The target was human Tenascin-R, specifically a fibronectin type-III domain.

Target sequence: APKNLRVGSRTATSLDLEWDNSEAEVQEYKVVYSTLAGEQYHEVLVPRGIGPTTRATLTDLVPGTEYGVGISAVMNSQQSVPATMNARTELD

Starting minibinder sequence: GLLRRARFRRGDELIIELVDNGDGTYSVYARIYRDGELIEALSAEPIIAESFETAEFWFNFFLNVYKFWVREMFGEEAVEGFEYEYREHRR

The two are predicted to dock like this:
Amino acid sequence: APKNLRVGSRTATSLDLEWDNSEAEVQEYKVVYSTLAGEQYHEVLVPRGIGPTTRATLTDLVPGTEYGVGISAVMNSQQSVPATMNARTELD
Amino acid sequence: GLLRRARFRRGDELIIELVDNGDGTYSVYARIYRDGELIEALSAEPIIAESFETAEFWFNFFLNVYKFWVREMFGEEAVEGFEYEYREHRR
């Protein structure tokens, strides 16, 4: 699982996520997220960042809303067990 | 006290739990155990909720994330290997 998953900056409609890179053979991450209401899961593939961490910005989010996030490392068609967290967008 | 647990064992155990903290808050954890010992916390911090309804939502959300992962790695049949302990929440 990806380590040290955390929120950087946030706005009313976006969340910046950051986590430590996994083993070198990990080339991308799968990010899934959804609101507290749980309507539909959204999925984004994020390329491994060059340095010690990888970052992703989730956009088009609803203000003042709590999101659940799961992130898996992807390697050779396999996925790590996901790391999970929640974060809330800013109010308008 | 413990109110909800979902457990998936394939060598190590993946355990998602919802706990009543006794102070009006509830925590949701996702962890990996080996031989009964914690070897990995799958979130840096537990999810803390101020109502059971919210905590139960996060418990189910994280459980679904892990069910999708199990399905993709081990197949649809493996998802039925989750075992559950659900306790009554008192108002």
């Amino acid at each position: 699982a990806p380590k040290n998953l955390r929120v950087g900056s946030r706005t009313a409609t976006s969340l910046d996520l950051e986590w430590d890179n996994s083993e070198a053979e990990v080339q991308e991450y799968k990010v899934v997220y959804s609101t507290l209401a749980g309507e539909q899961y959204h999925e984004v593939l994020v390329p491994r960042g060059i340095g010690p961490t990888t970052r992703a910005t989730l956009t088009d989010l609803v203000p003042g809303t709590e999101y659940g996030v799961g992130i898996s490392a992807v390697m050779n068609s396999q996925q790590s067990v996901p790391a999970t967290m929640n974060a809330r967008t800013e109010l308008d | 006290g413990l109110l909800r647990r979902a457990r998936f064992r394939r060598g190590d155990e993946l355990i998602i739990e919802l706990v009543d903290n006794g102070d009006g808050t509830y925590s949701v954890y996702a962890r990996i155990y080996r031989d009964g010992e914690l070897i990995e916390a799958l979130s840096a911090e537990p999810i803390i909720a101020e109502s059971f309804e919210t905590a139960e939502f996060w418990f189910n959300f994280f459980l679904n994330v892990y069910k999708f992962w199990v399905r993709e790695m081990f197949g649809e049949e493996a998802v039925e290997g989750f075992e559950y302990e659900y306790r009554e929440h008192r108002r």

All structures and binding effects described here were predicted by a model, and none was measured experimentally.

## Design 1: Ile47Val

Ile47Val, in the binder's fifth strand, ranked about level with the starting design, which remained the incumbent. Isoleucine had rested against target Met85 and Asn86, whereas the shorter valine only grazed Asn86. That packing apparently contributed little.

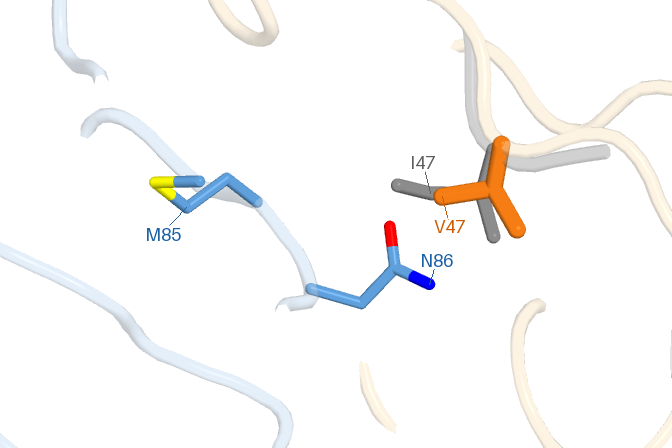
Ile47Val is shown with the old side chain in gray, the new one in orange, and target Met85 and Asn86 in blue. These views use one predicted model apiece and draw its polar contacts as dashes; a bond that most other predictions lack is treated as absent in the text.

## Design 2: Glu40Asn

Glu40Asn, in the fourth strand, was predicted to destabilize the complex severely. Glutamate had formed a salt bridge with target Lys3, which the shorter, neutral asparagine could not reproduce. The variant could not be placed reliably on the target, so the lost charge pairing was only a likely explanation.

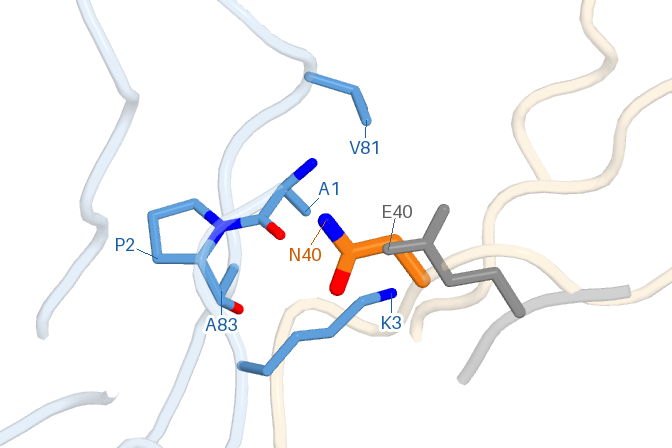
Glu40Asn is overlaid on the incumbent's pose near target Ala1, Pro2 and Lys3.

## Design 3: Trp69Val and Met73His

Together, the helix mutations Trp69Val and Met73His ranked far worse than the incumbent. Tryptophan had lain along the target loop from Gln79 to Pro82 and hydrogen-bonded to the backbone of Gln79 and Ser80, while methionine had leaned on target Gln78 and Gln79. Valine offered much less surface and no side-chain donor, and histidine was more polar and less flexible than methionine. No dependable pose emerged, and the two effects could not be separated.

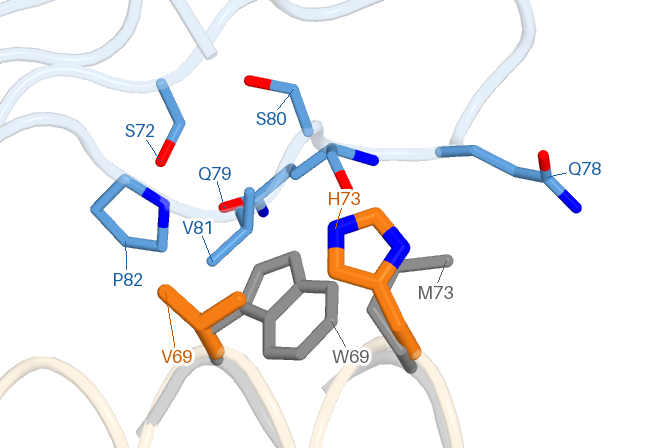
Trp69Val and Met73His are superimposed on the incumbent's pose beside target Gln78 through Pro82.

## Design 4: Ile32Val and Ala44Leu

Pairing Ile32Val in the third strand with Ala44Leu in a loop was expected to reduce affinity. Binder Ile32 had only brushed target Val81, and Ala44 had made similarly faint contact with target Leu5. Such marginal contacts did not explain the loss, and the variant's placement was uncertain.

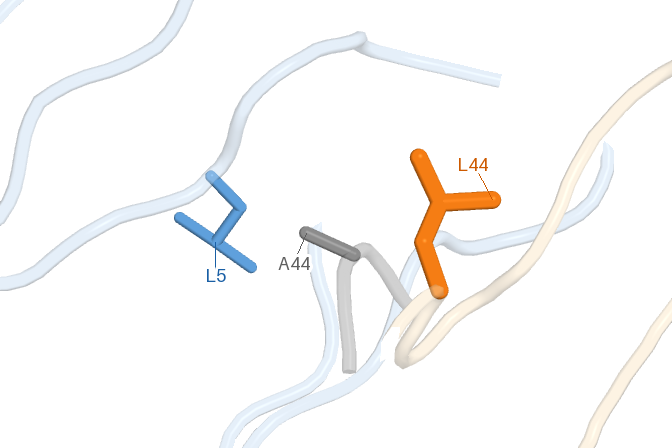
Ala44Leu is laid over the incumbent's pose next to target Leu5.

## Design 5: Ser43Thr

The loop mutation Ser43Thr ranked better, and this design became the incumbent. Serine and threonine both only skimmed target Thr84, although elsewhere binder Phe68 gained packing against target Tyr41. The branched threonine may have steadied the loop, but its own contacts gave no clear reason for the gain.

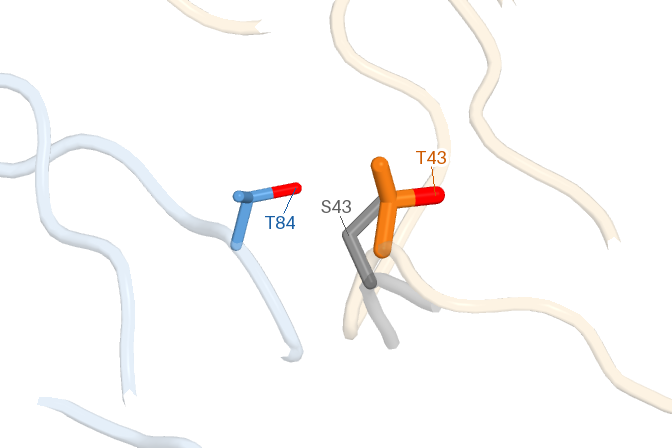
Ser43Thr appears beside target Thr84.

## Design 6: Thr43Ser and Trp69Leu

The loop reversion Thr43Ser, combined with Trp69Leu in the helix, was predicted to diminish binding sharply, so Thr43 and Trp69 stayed. The reversion undid the preceding gain. Leucine, though hydrophobic, could not supply tryptophan's hydrogen bonds to the backbone of target Gln79 and Ser80, and had less surface to lay over Ser80, Val81 and Pro82. This probably added to the loss, but there was no trustworthy pose to confirm it.

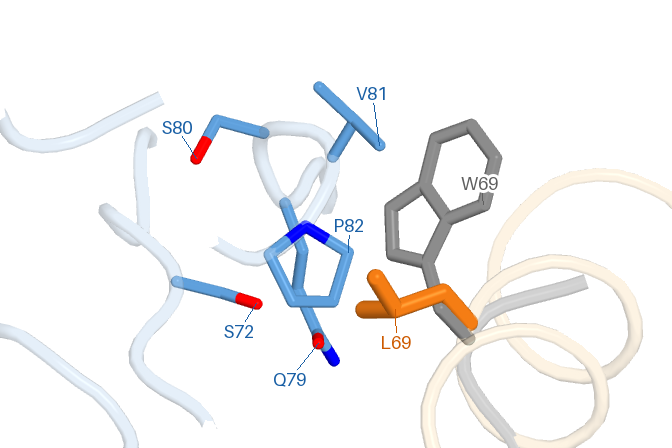
Trp69Leu is mapped onto the incumbent's pose with target Gln79, Ser80, Val81 and Pro82.

## Design 7: Leu42Tyr

With Leu42Tyr in the loop, the design ranked far worse. Leucine had nestled against target Val81 while its backbone hydrogen-bonded to that of target Thr84. The variant's binding arrangement was unresolved, but a larger, polar-tipped ring may have fitted poorly where the two backbones met.

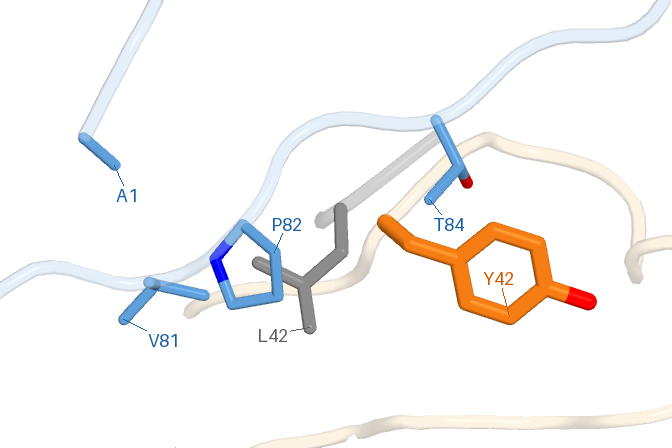
Leu42Tyr is shown among target Ala1, Val81, Pro82 and Thr84.

## Design 8: Tyr66Arg

A large reduction in affinity was expected from Tyr66Arg in the helix. Tyrosine had covered target Val81, Pro82 and Thr84, with hydrogen bonds to Thr84 and the backbone of Pro82. A flexible, charged arginine was presumably a poor substitute for a ring that combined packing with a well-placed hydroxyl. Its own contacts could not be assigned with confidence.

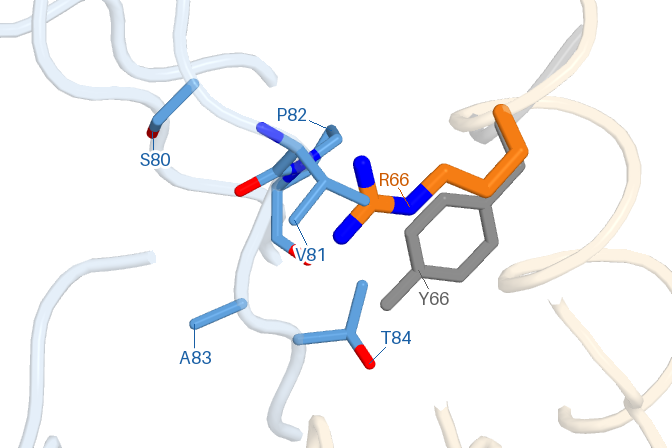
Tyr66Arg is overlaid on the incumbent's pose against target Ser80 through Thr84.

## Design 9: Leu14Lys

Leu14Lys, in the second strand, was predicted to destabilize the complex greatly. Leucine had made only glancing contact with target Val81, and the variant had no reliable pose, so the contacts left the result unexplained. One possibility was that lysine put a charge into hydrophobic packing that supported the interface.

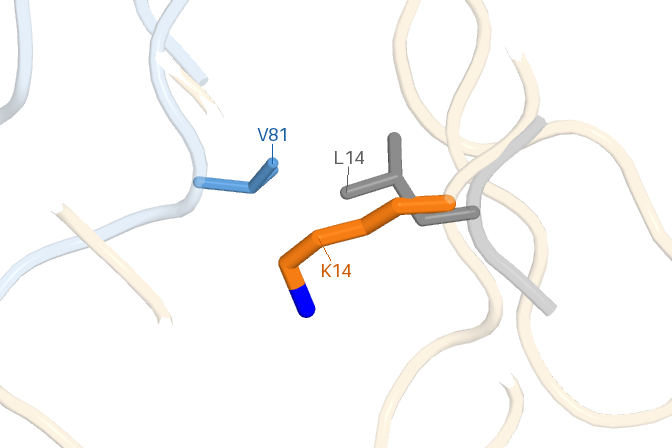
Leu14Lys is superimposed on the incumbent's pose near target Val81.

## Design 10: Phe57Leu

Phe57Leu, in the helix, was predicted to boost binding and was carried forward. Phenylalanine had met target Leu36 in the starting design but held no consistent target contact in the incumbent. Leucine settled against Leu36, suggesting that a smaller aliphatic side chain fitted this hydrophobic spot more readily.

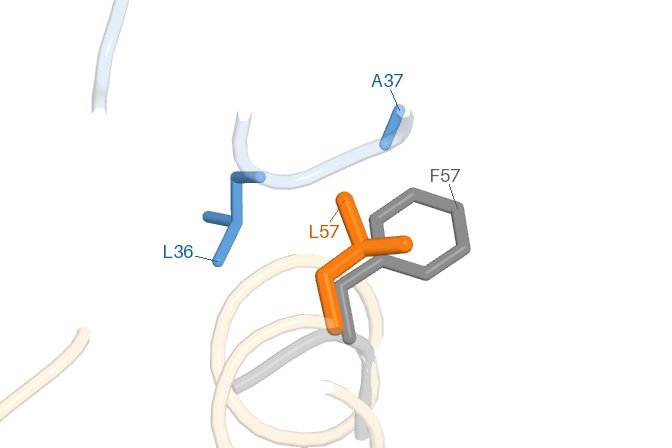
Phe57Leu is drawn with target Leu36 and Ala37.

## Design 11: Phe62Leu and Phe68Arg

The design carrying Phe62Leu and Phe68Arg, both in the helix, ranked far better and became the incumbent. Leu62 preserved the packing against target Thr84. Arg68 still lay against target Tyr41 and added a hydrogen bond to it, a plausible advantage for a long side chain with a polar tip.

Elsewhere, binder Thr43 exchanged packing for a hydrogen bond with target Thr84, while target Tyr41 lost its packing with binder Phe61 and its hydrogen bond with binder Asn64. Neither mutation was tried alone, so the credit belonged to the pair.

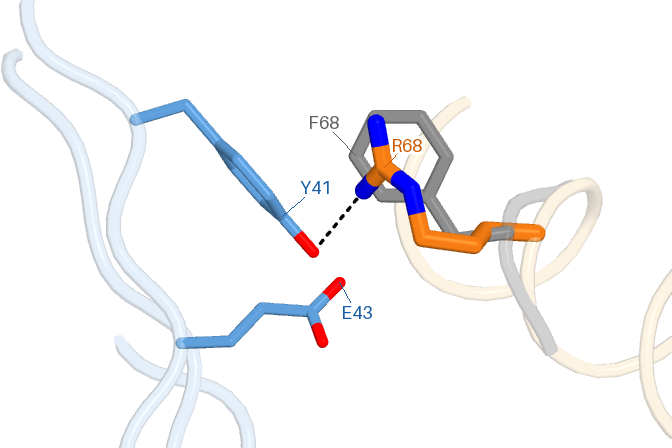
Phe68Arg appears alongside target Tyr41 and Glu43.

## Design 12: Phe61Met

Predicted binding was essentially unchanged by the helix mutation Phe61Met, which was not kept. Phenylalanine had covered target Gly68 and Val69; methionine retained Gly68, gave up Val69 and reached Ser34 and Tyr41. Binder Trp69 also lost its packing against target Gln79. The gains and losses appeared to cancel.

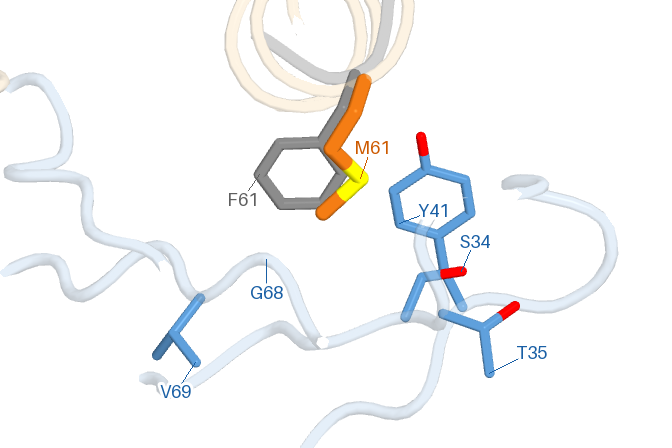
Phe61Met is shown with target Ser34, Tyr41, Gly68 and Val69.

## Design 13: Met73Phe

Met73Phe, toward the end of the helix, ranked worse than the incumbent. Methionine had fitted against target Gln78 and Gln79, whereas phenylalanine scarcely reached either. The rigid ring seemed less able to follow this polar loop.

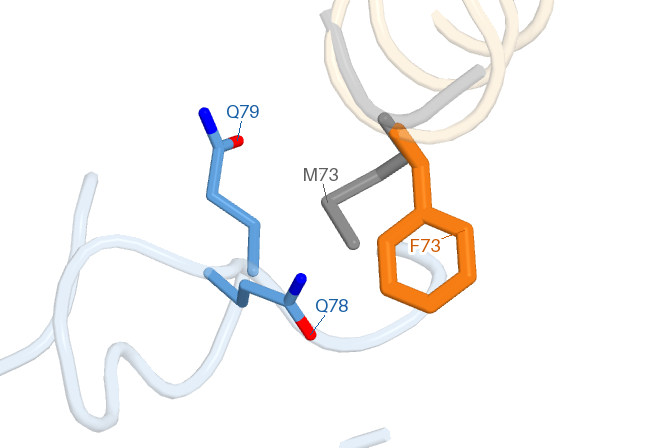
Met73Phe is drawn next to target Gln78 and Gln79.

## Design 14: Met73Trp

At the same position, Met73Trp was expected to reduce affinity. Tryptophan did maintain packing with target Gln78 and Gln79, so lost contact could not account for both aromatic results. A preference for methionine's slim, flexible shape was the more consistent inference.

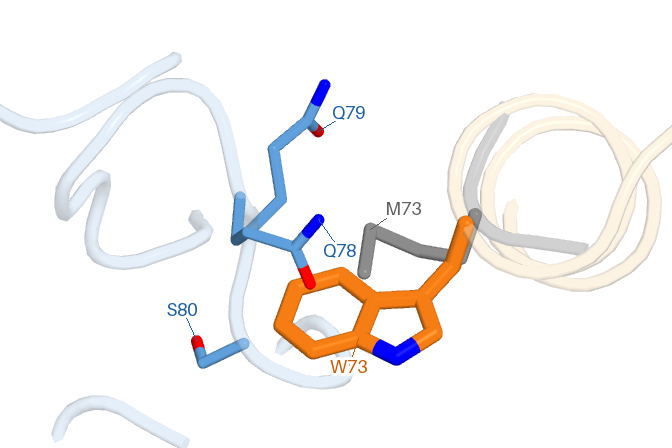
Met73Trp appears with target Gln78, Gln79 and Ser80.

## Design 15: Leu42Ser

The loop mutation Leu42Ser was predicted to diminish binding greatly. Serine kept the backbone hydrogen bond with target Thr84 but lost the packing against Val81, and binder Trp69 no longer rested on target Gln79. Taken with Leu42Tyr, this suggested that the backbone bond was insufficient without a medium-sized hydrophobic side chain.

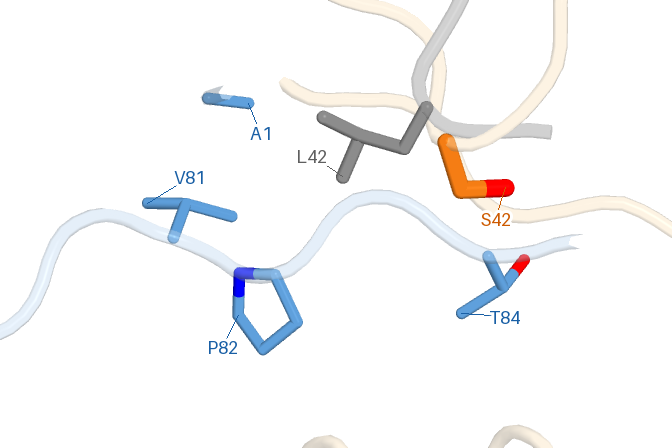
Leu42Ser is shown near target Ala1, Val81, Pro82 and Thr84.

## Design 16: Thr54Val

Thr54Val, in the helix, left the ranking about where it was, and the incumbent stood. Both of these similarly shaped residues made only slight contact with target Leu36, so replacing a hydroxyl with a methyl apparently mattered little. Binder Trp69 lost its packing against target Gln79 here too, without evident cost.

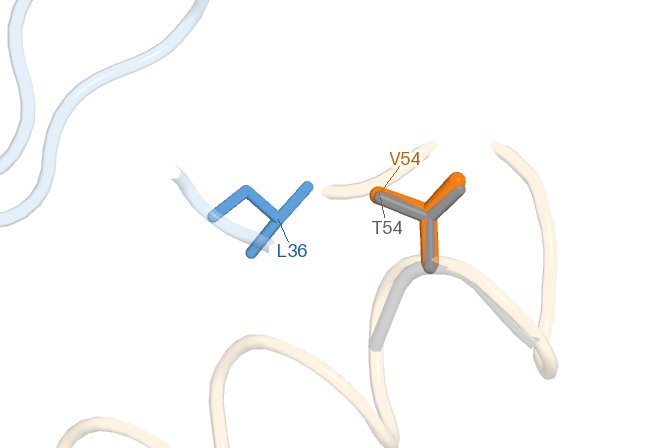
Thr54Val is drawn beside target Leu36.

## Design 17: Trp58Asn and Trp69Val

Combining Trp58Asn and Trp69Val in the helix was predicted to destabilize the complex severely. Trp58 had spanned target Leu36, Glu66, Tyr67, Gly68 and Asn86; asparagine kept only the Leu36 packing and hydrogen-bonded to Asn86. Val69 still met target Gln79 and Pro82, but lost Ser80, Val81 and the hydrogen bonds to the loop backbone.

Binder Tyr66 also lost its hydrogen bond to target Thr84, and binder Met73 came away from target Gln78 and Gln79. Removing both broad rings probably loosened the wider interface, though neither mutation's share could be isolated.

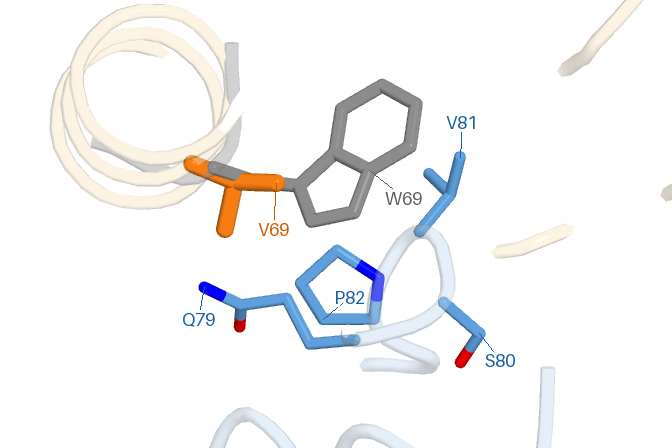
Trp69Val appears against target Gln79, Ser80, Val81 and Pro82.

## Design 18: Glu72Leu

Little change in affinity was expected from the helix mutation Glu72Leu, and it was not adopted. Glutamate had formed a salt bridge with target Lys30 and a hydrogen bond with Gln79, but also sat near the like-charged target Glu43. Leucine simply leaned on Gln79. New packing and relief from repulsion may have offset the lost polar interactions.

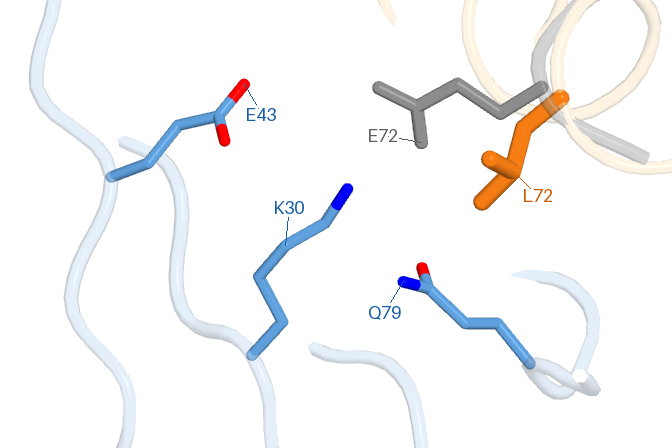
Glu72Leu is shown with target Lys30, Glu43 and Gln79.

## What the predictions favored

Design 11 was the best overall and ranked far better than the start, with a confidently modelled interface. It carried Ser43Thr, Phe57Leu, Phe62Leu and Phe68Arg.

Final sequence: GLLRRARFRRGDELIIELVDNGDGTYSVYARIYRDGELIEALTAEPIIAESFETAELWFNFLLNVYKRWVREMFGEEAVEGFEYEYREHRR

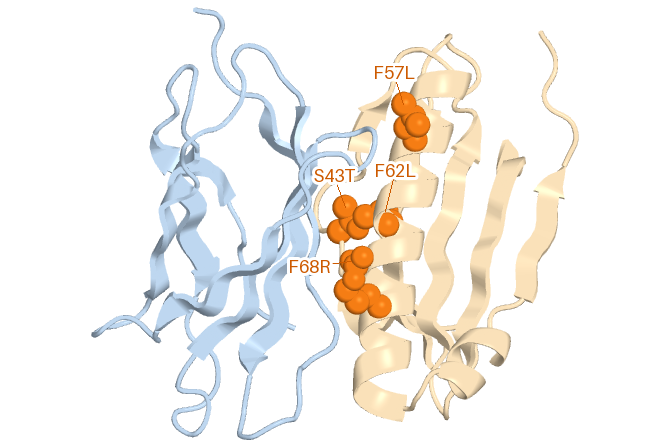
The final complex is shown with the target in pale blue, the binder in pale orange and the side chains that differ from the start as orange spheres.

The predictions favored a binder that covered the target from Gln78 to Thr84 with closely fitting side chains. On the binder, this meant a medium-sized hydrophobic Leu42, the ring and hydroxyl of Tyr66, a broad hydrogen-bonding Trp69 and a flexible Met73. Binder Trp58 covered the patch around target Gly68, and an acidic Glu40 paired with target Lys3. The case for both tryptophans rested on their contacts and on combined mutations.

Around this core, the predictions preferred threonine at binder position 43, leucine at 57 against target Leu36, and Leu62 together with Arg68, facing target Thr84 and Tyr41 respectively. Binder positions 47, 54, 61 and 72 each tolerated the one alternative tried. The changes to avoid were asparagine at 40, a small polar or large aromatic residue at 42, aromatic rings at 73, positive charge at 14 or 66, the Ile32Val and Ala44Leu pair, and probably any shrinking of the two tryptophans.